Mutating a nanobody against a RelE/StbE family toxin

The target, a RelE/StbE family addiction module toxin from Methanomicrobiales: MTEYEMSEKAEKYLAKNRSIKELILKKLKYCLEEHLFDVLGECDKHELKGNLNGLWRLKVPHKRVVVYEPVGVRPYRHAKIYFIKSEEDYHNWLNSA

The starting binder, a 125-residue nanobody: QVQLVESGGGLVQAGGSLRLACIASGRTSSLITVAWFRQAPGKEREFVAAINFAIDVNYYGESVKGRFTISRDNAKNTVYLQMNRLKPEDTAVYFCAAGTEFNSNVESPNTYDFWGQGTQVTVSS

The two are predicted to dock like this:
């Protein structure tokens, strides 16, 4: 499986939130690297609507949301992670977008 | 319905700086990506820089990376291109472009729905 890539913003977010980082990284590896294309109940992800179509969100531990884009061409498509936010900040972002 | 107007172009000596502005009017709340392209006589249009408001990411063409900075002033619906350490090779007409749908292929002109008329930048040696 192709490894995900993480934006500098997402890396900085995890660096600032070290106590939750390990569990979030485990979820990212499982849902976005090992099972990017699988429909698994443990991976609460869906594509965003409207003018944000093409972006996806994945719910991760500690009530955080990861926004990512599947990029690349077959068979090497992978997730490009743009940012990580709290559920509240994610919904504020979604409503402002 | 978005109109884009570029400003800040002109003549500058090599090593100098200019700041271009792209001023958007109309239904500007629908904009997701704003980019700068440039075109020199006899050459194909070249991607310079882009900013994506939805994911807060800035993009730069390889030839300008480290010298140019793109930014936005939310209060004024204005996107700036700060151009430092200008070279004669930067001489071109600079165009502002904007798109309303998410598309990470920012270097393609087809990503953009609206275009300004361009502003001339001339860098003398």
């Amino acid at each position: 499986m192709t490894e995900y890539e993480m934006s500098e913003k997402a890396e900085k977010y995890l660096a600032k939130n070290r106590s939750i980082k390990e569990l979030i990284l485990k979820k990212l590896k499982y849902c976005l690297e090992e099972h990017l294309f699988d429909v698994l109940g443990e991976c609460d992800k869906h594509e965003l609507k409207g003018n944000l179509n093409g972006l996806w969100r994945l719910k991760v531990p500690h009530k955080r949301v990861v926004v990512y884009e599947p990029v690349g061409v077959r068979p090497y498509r992978h997730a490009k992670i743009y940012f990580i936010k709290s559920e509240e900040d994610y919904h504020n972002w979604l409503n402002s977008a | 319905q978005v109109q884009l107007v570029e400003s800040g172009g002109g003549l500058v000596q090599a090593g100098g700086s200019l700041r271009l502005a792209c001023i958007a009017s109309g239904r500007t709340s629908s904009l997701i990506t704003v980019a700068w392209f440039r075109q020199a006589p006899g050459k194909e249009r070249e991607f310079v820089a882009a900013i994506n408001f939805a994911i807060d990411v800035n993009y730069y063409g390889e030839s300008v990376k480290g010298r140019f900075t793109i930014s936005r002033d939310n209060a004024k619906n204005t996107v700036y291109l700060q151009m430092n350490r200008l070279k004669p090779e930067d001489t071109a007409v600079y165009f502002c472009a904007a798109g309303t749908e998410f598309n990470s292929n920012v270097e393609s002109p087809n990503t953009y729905d609206f275009w300004g008329q361009g502003t001339q930048v001339t860098v003398s040696s």

The site comprises target K9, W93 and L94 in helices, E69, Y82 and F83 in strands, and G50 through L55, S96 and A97 in loops. Numbering is sequential along each chain, with no antibody scheme applied. Every structure and binding effect here is a computed prediction, not a measurement. Each mutant is built on the running best and compared with it, and mutations are always the binder's.

1. Binder I55, in CDR2, packs against target L55 and Y82, and its backbone hydrogen-bonds to target K9. F102, in CDR3, lies against target L52, G54, L55 and E69 and makes a backbone-to-backbone hydrogen bond with target N51. What does I55F with F102Y do to binding? Result: It greatly weakens predicted binding. No reliable pose emerges. Two enlarged side chains may crowd the same patch, but we cannot separate their effects.

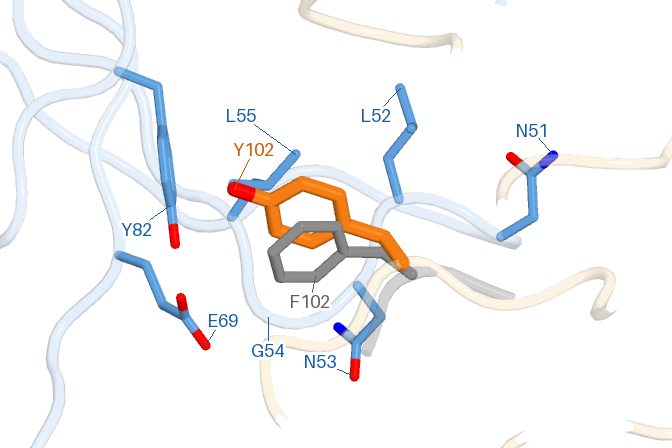
F102Y laid onto the earlier pose near target N51, L52 and E69, with the old side chain gray, the new one orange and target residues blue. Only one of the repeated predictions is pictured each time, with dashes for its possible hydrogen bonds; some don't hold up in repeat predictions, and the text doesn't count them.

2. Binder A54, in CDR2, hydrogen-bonds through its backbone to target W93, and S104, in CDR3, hydrogen-bonds to target E69. True or false: A54V with S104R would boost affinity. Result: False; predicted affinity falls steeply. The binder has no dependable placement. Arginine complements glutamate in charge, but may be too long to replace serine here.

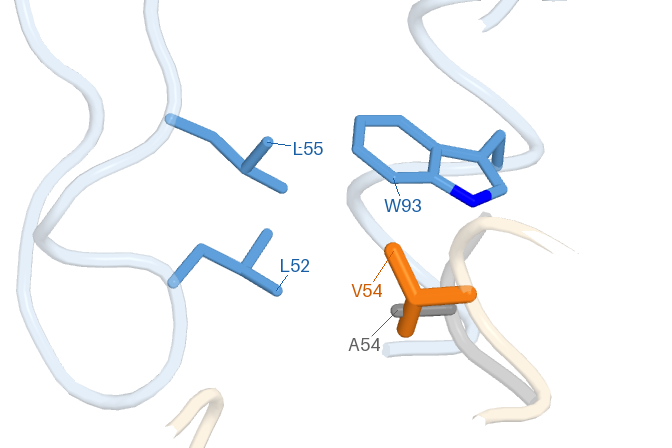
A54V near target L52, L55 and W93.

3. Binder S30, in CDR1, has no lasting target contact, while A54 has its backbone bond to target W93. Is S30G with A54K harmful or helpful to the complex? Result: Helpful, in the prediction, and this becomes the running best. K54 keeps that bond, packs against target L52 and W93, and hydrogen-bonds to target S96 and the backbones of W93 and S96. G30 grazes target N51, to which binder T100 gains a backbone bond. Lysine's long stem and amino tip plausibly explain the gain, though G30 may contribute.

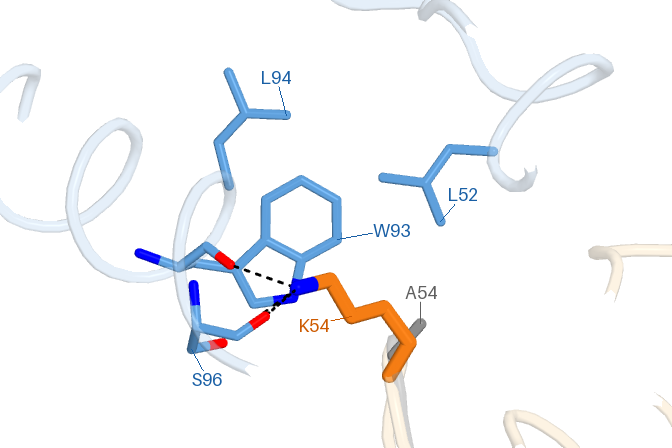
A54K near target L52, W93, L94 and S96.

4. Binder D56, in CDR2, forms a salt bridge with target K9, and S104 bonds to target E69. Does D56G with S104T improve binding? Result: No, a large predicted regression. No trustworthy pose is found. Glycine removes the charge and may loosen the loop, while threonine's extra methyl could misalign the hydroxyl.

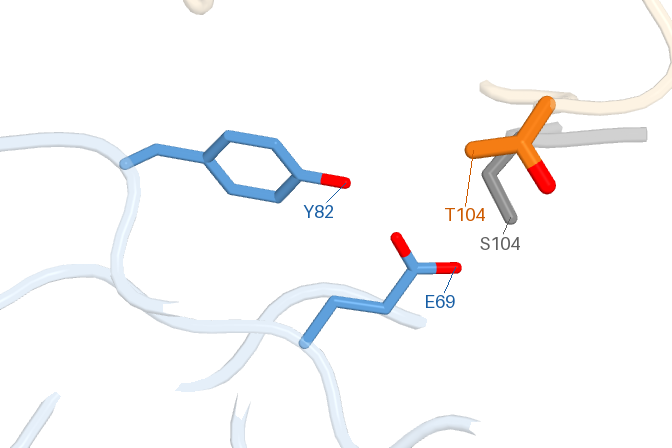
S104T near target E69 and Y82.

5. Binder I55 now packs against target Y82 and retains its backbone bond to target K9; T111, in CDR3, makes no steady contact. True or false: I55L with T111I strengthens binding. Result: True, modelled binding improves, and both mutations carry forward. Binder L55 keeps those contacts and also reaches target L55, while I111 stays out of contact. Leucine branches farther from the backbone and may fit better, although an indirect effect of I111 remains possible.

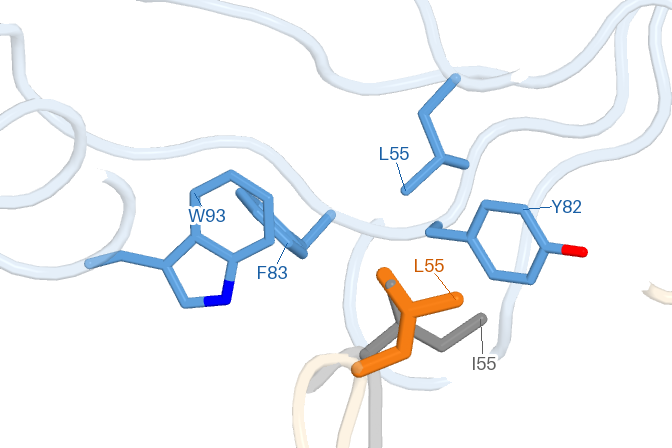
I55L near target L55, Y82, F83 and W93.

6. Binder T100, in CDR3, now only brushes target N51, while F102 bonds to that residue and covers target L52, G54, L55 and E69. Would T100P with F102M leave binding unaffected? Result: No, predicted binding drops sharply. P100 still brushes N51, but M102 retains only the two target leucines, and binder S104 loses its bond to target E69. Methionine probably replaces a flat ring poorly, and proline may distort the loop.

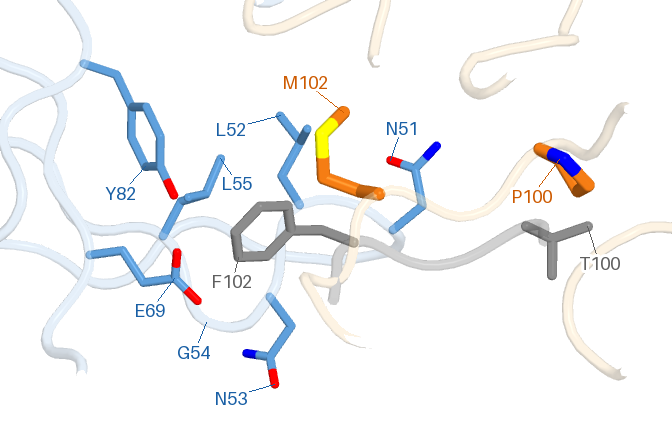
F102M and T100P near target N51, L52, L55 and E69.

7. Take the same pair, binder T100 at the edge of target N51 and F102 across the target's L52–L55 loop. What does T100N with F102W do to binding? Result: It severely weakens computed binding. Yet N100 still grazes N51, and W102 keeps all of phenylalanine's contacts and adds target Y82. The contacts do not explain this loss.

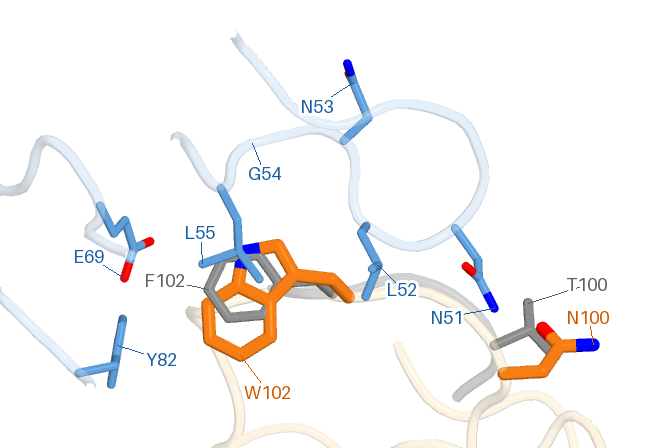
F102W and T100N near target N51, L52, E69 and Y82.

8. Binder L55 packs against target L55 and Y82, and F102 shares that target leucine. True or false: L55N with F102Y would raise affinity. Result: False; expected affinity goes far down. The pose becomes uncertain. Both mutations add polar groups to a largely nonpolar patch, where shedding water could be costly.

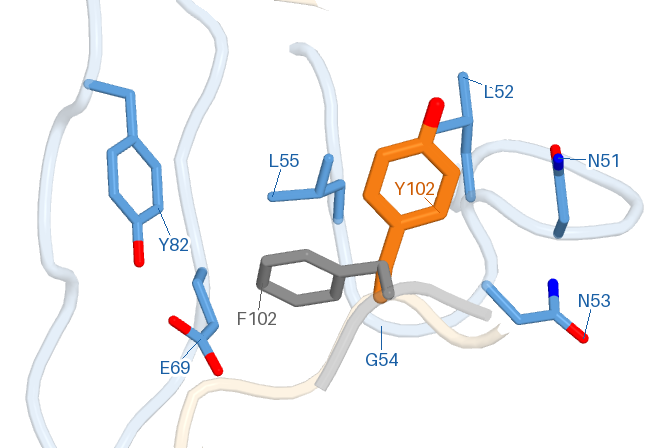
F102Y laid onto the earlier pose near target L52, L55, E69 and Y82.

9. Binder L55 rests on target L55 and Y82, while D56 now scarcely meets target K9. Is L55Q with D56R harmful or helpful? Result: Very harmful, as modelled. No convincing pose appears. Glutamine may spoil the nonpolar packing, and arginine may repel target K9.

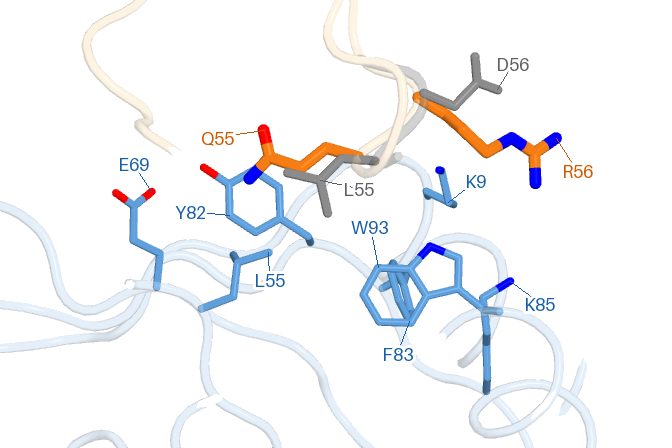
L55Q and D56R laid onto the earlier pose near target K9, L55 and Y82.

10. Binder L55 and F102 both touch target L55, the former also meeting target Y82 and the latter target E69. Is L55V with F102W an improvement? Result: No, a predicted regression. V55 keeps Y82 and the backbone bond to target K9 but loses the target leucine. W102 adds Y82 packing and a hydrogen bond to E69. Valine may be too short, and tryptophan's extra contacts again bring no net gain.

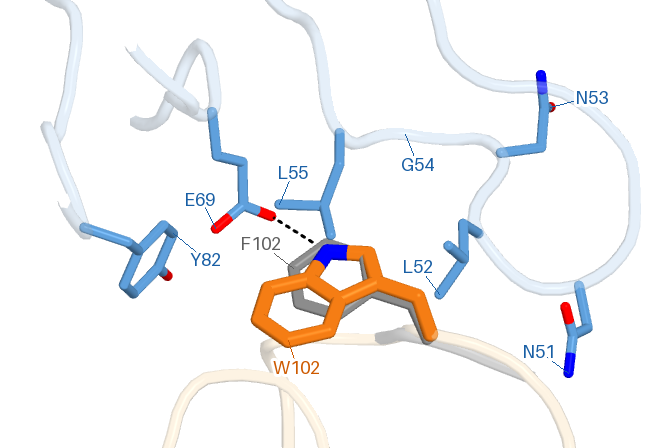
F102W near target L52, L55, E69 and Y82.

11. Binder L55 sits against target L55 and Y82, and S104 bonds to target E69. True or false: L55Q with S104H strengthens binding. Result: False; predicted binding gets much weaker. The complex has no reliable arrangement. Polarity at 55 is suspect again, though histidine may also be too bulky at 104.

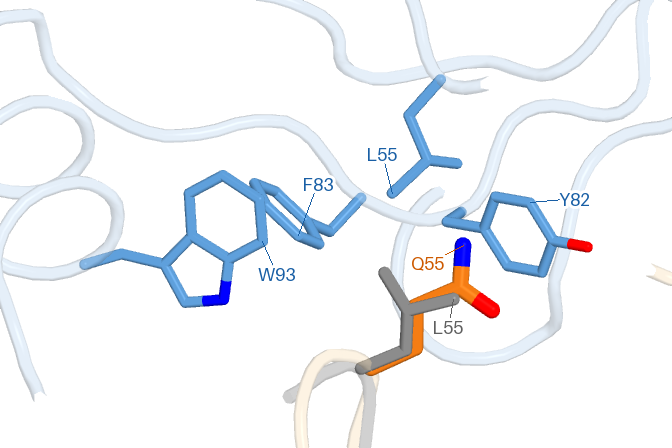
L55Q laid onto the earlier pose near target L55, Y82, F83 and W93.

12. Binder D56 and T100 make only glancing contact with target K9 and N51, respectively. Would D56E with T100Y leave binding unaffected? Result: No, computed binding drops. The longer E56 forms a salt bridge with K9, and Y100 still just skims N51, but binder F102 loses target L52. That disturbance of CDR3 may outweigh the salt bridge.

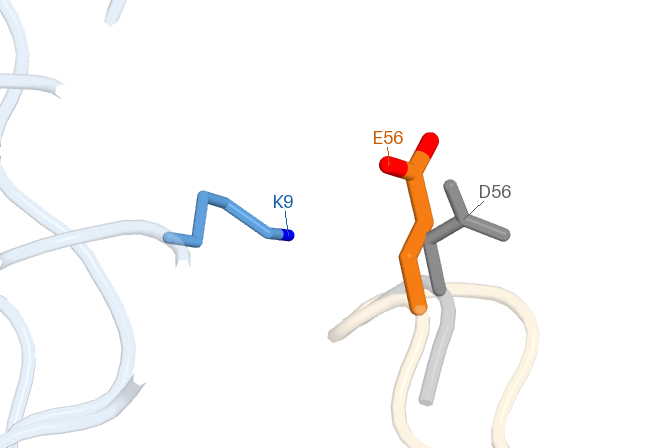
D56E near target K9.

13. Between them, binder L55 and F102 cover target L52, G54, L55, E69 and Y82. What does L55Q with F102E do to binding? Result: It weakens predicted binding drastically. No credible pose remains. Two hydrophobic side chains are gone, and the new glutamate probably repels target E69.

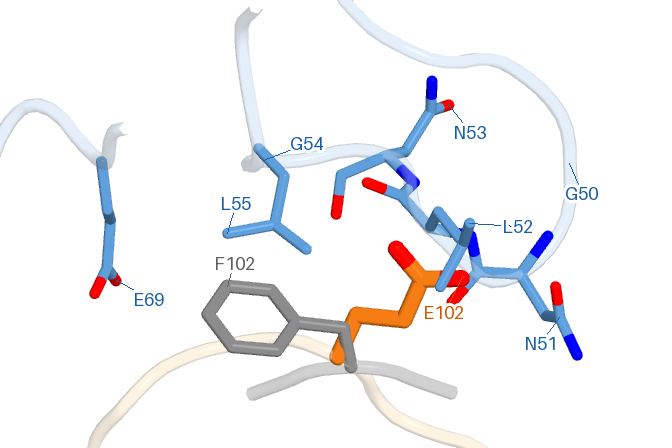
F102E laid onto the earlier pose near target L52, L55 and E69.

14. Binder I32, in CDR1, packs against target N51, and F102 spans target L52, G54, L55 and E69. True or false: I32L with F102L would boost affinity. Result: False; modelled affinity falls a long way. L32 preserves its contact, and L102 keeps the backbone bond to N51 and both target leucines, but loses G54 and E69. Hydrophobicity without the ring's reach seems insufficient.

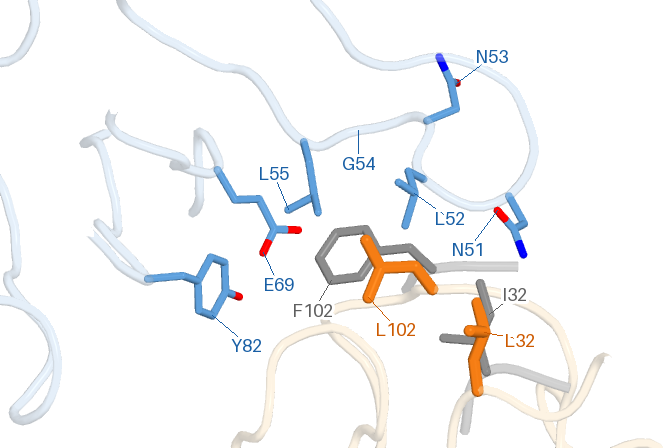
F102L and I32L near target N51, L52, G54 and E69.

15. Binder V57, in CDR2, leans on target Y82, and F102 on the target's L52–L55 loop. Is V57P with F102A harmful or helpful? Result: Strongly harmful, by prediction. The binder cannot be placed with confidence. Alanine likely leaves a gap where the ring lay, and proline may reshape CDR2.

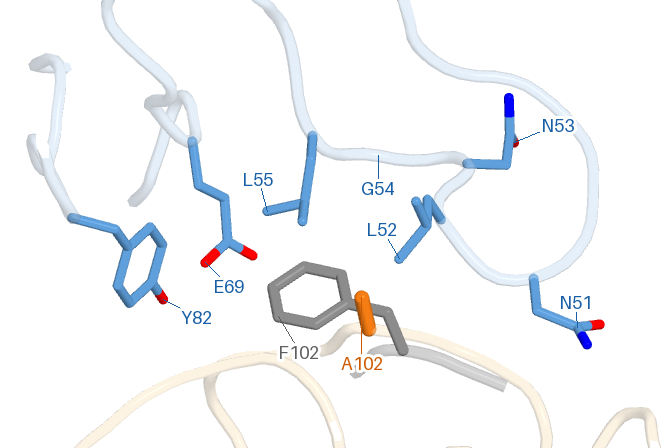
F102A near target L52, G54, L55 and E69.

16. Binder E101, in CDR3, packs against target N51, and F102 against target L52, G54, L55 and E69. Does E101R with F102Y improve binding? Result: No, the prediction is a regression. R101 still packs on N51, while Y102 gains a hydrogen bond to E69 but loses G54. Accommodating the hydroxyl may shift the ring, though this pair alone cannot assign blame.

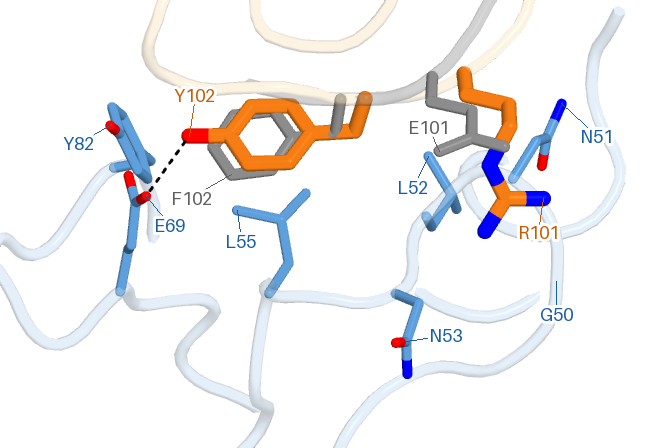
F102Y and E101R near target G50, N51, L52 and E69.

17. Binder F53, in CDR2, has no persistent target contact, and E101 rests against target N51. True or false: F53L with E101R strengthens binding. Result: True, predicted binding improves, giving a new running best. L53 makes no steady contact either, while R101 keeps N51 and hydrogen-bonds to the backbone of target G50. Arginine can donate to a carbonyl where glutamate cannot, a plausible source of the gain, although L53 may help indirectly. This also casts suspicion on Y102 in the previous mutant.

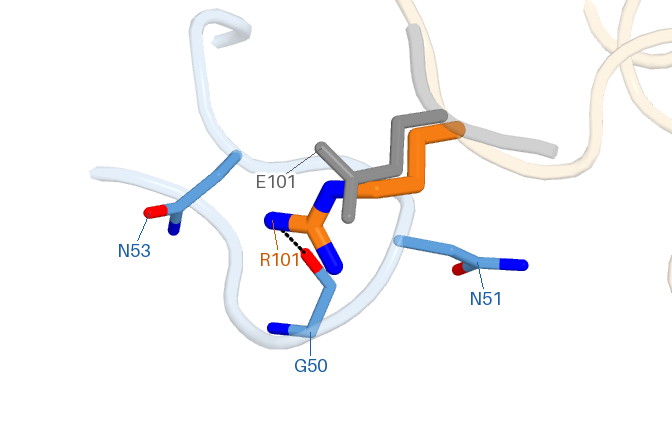
E101R near target G50, N51 and N53.

18. Binder K54 packs against target L52 and W93 and hydrogen-bonds to target W93, L94 and S96; R101 bonds to target G50 and packs on N51. Would K54V with R101I leave binding unaffected? Result: No, expected binding drops. V54 has only its backbone bond to W93 and new packing on target A97, and I101 hardly reaches N51. Losing both side chains' hydrogen bonds is the likely cost.

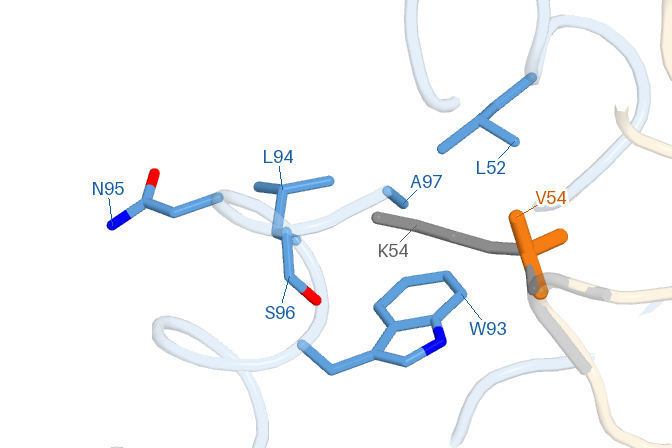
K54V near target L52, W93, S96 and A97.

The best design is mutant 17, carrying S30G, F53L, A54K, I55L, E101R and T111I. It has a confidently modelled interface and is predicted to bind far better than the start.

Its sequence: QVQLVESGGGLVQAGGSLRLACIASGRTSGLITVAWFRQAPGKEREFVAAINLKLDVNYYGESVKGRFTISRDNAKNTVYLQMNRLKPEDTAVYFCAAGTRFNSNVESPNIYDFWGQGTQVTVSS

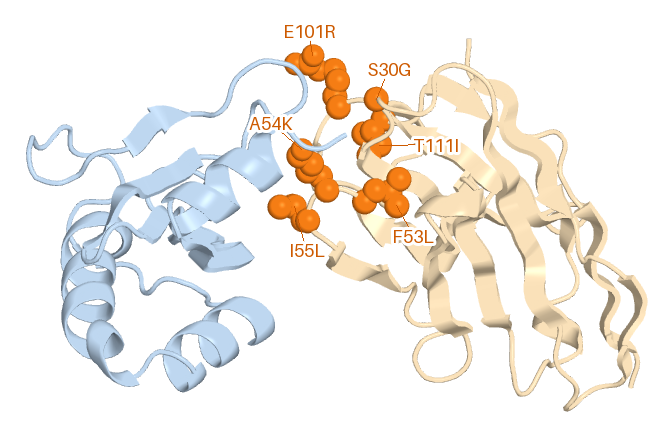
The whole final complex, target pale blue and binder pale orange, with side chains that differ from the start as orange spheres.

What does this target want? The predictions favor a hydrophobic center: phenylalanine at binder 102 over target L52, G54, L55 and E69, and leucine at 55 against target L55, Y82 and F83. Binder V57 and I32 add packing on target Y82 and N51. Around that center they favor long hydrogen-bond donors, lysine at 54 for the target's W93, L94 and S96 backbone and arginine at 101 for target G50, plus a small serine at 104 for target E69.

They argue against replacing F102, even with another aromatic, against polar residues at 55, and against enlarging S104. Mutants altering binder 56 or 100 also fare worse, even with a restored salt bridge. Because the mutations all come in pairs, each single-position preference remains an inference.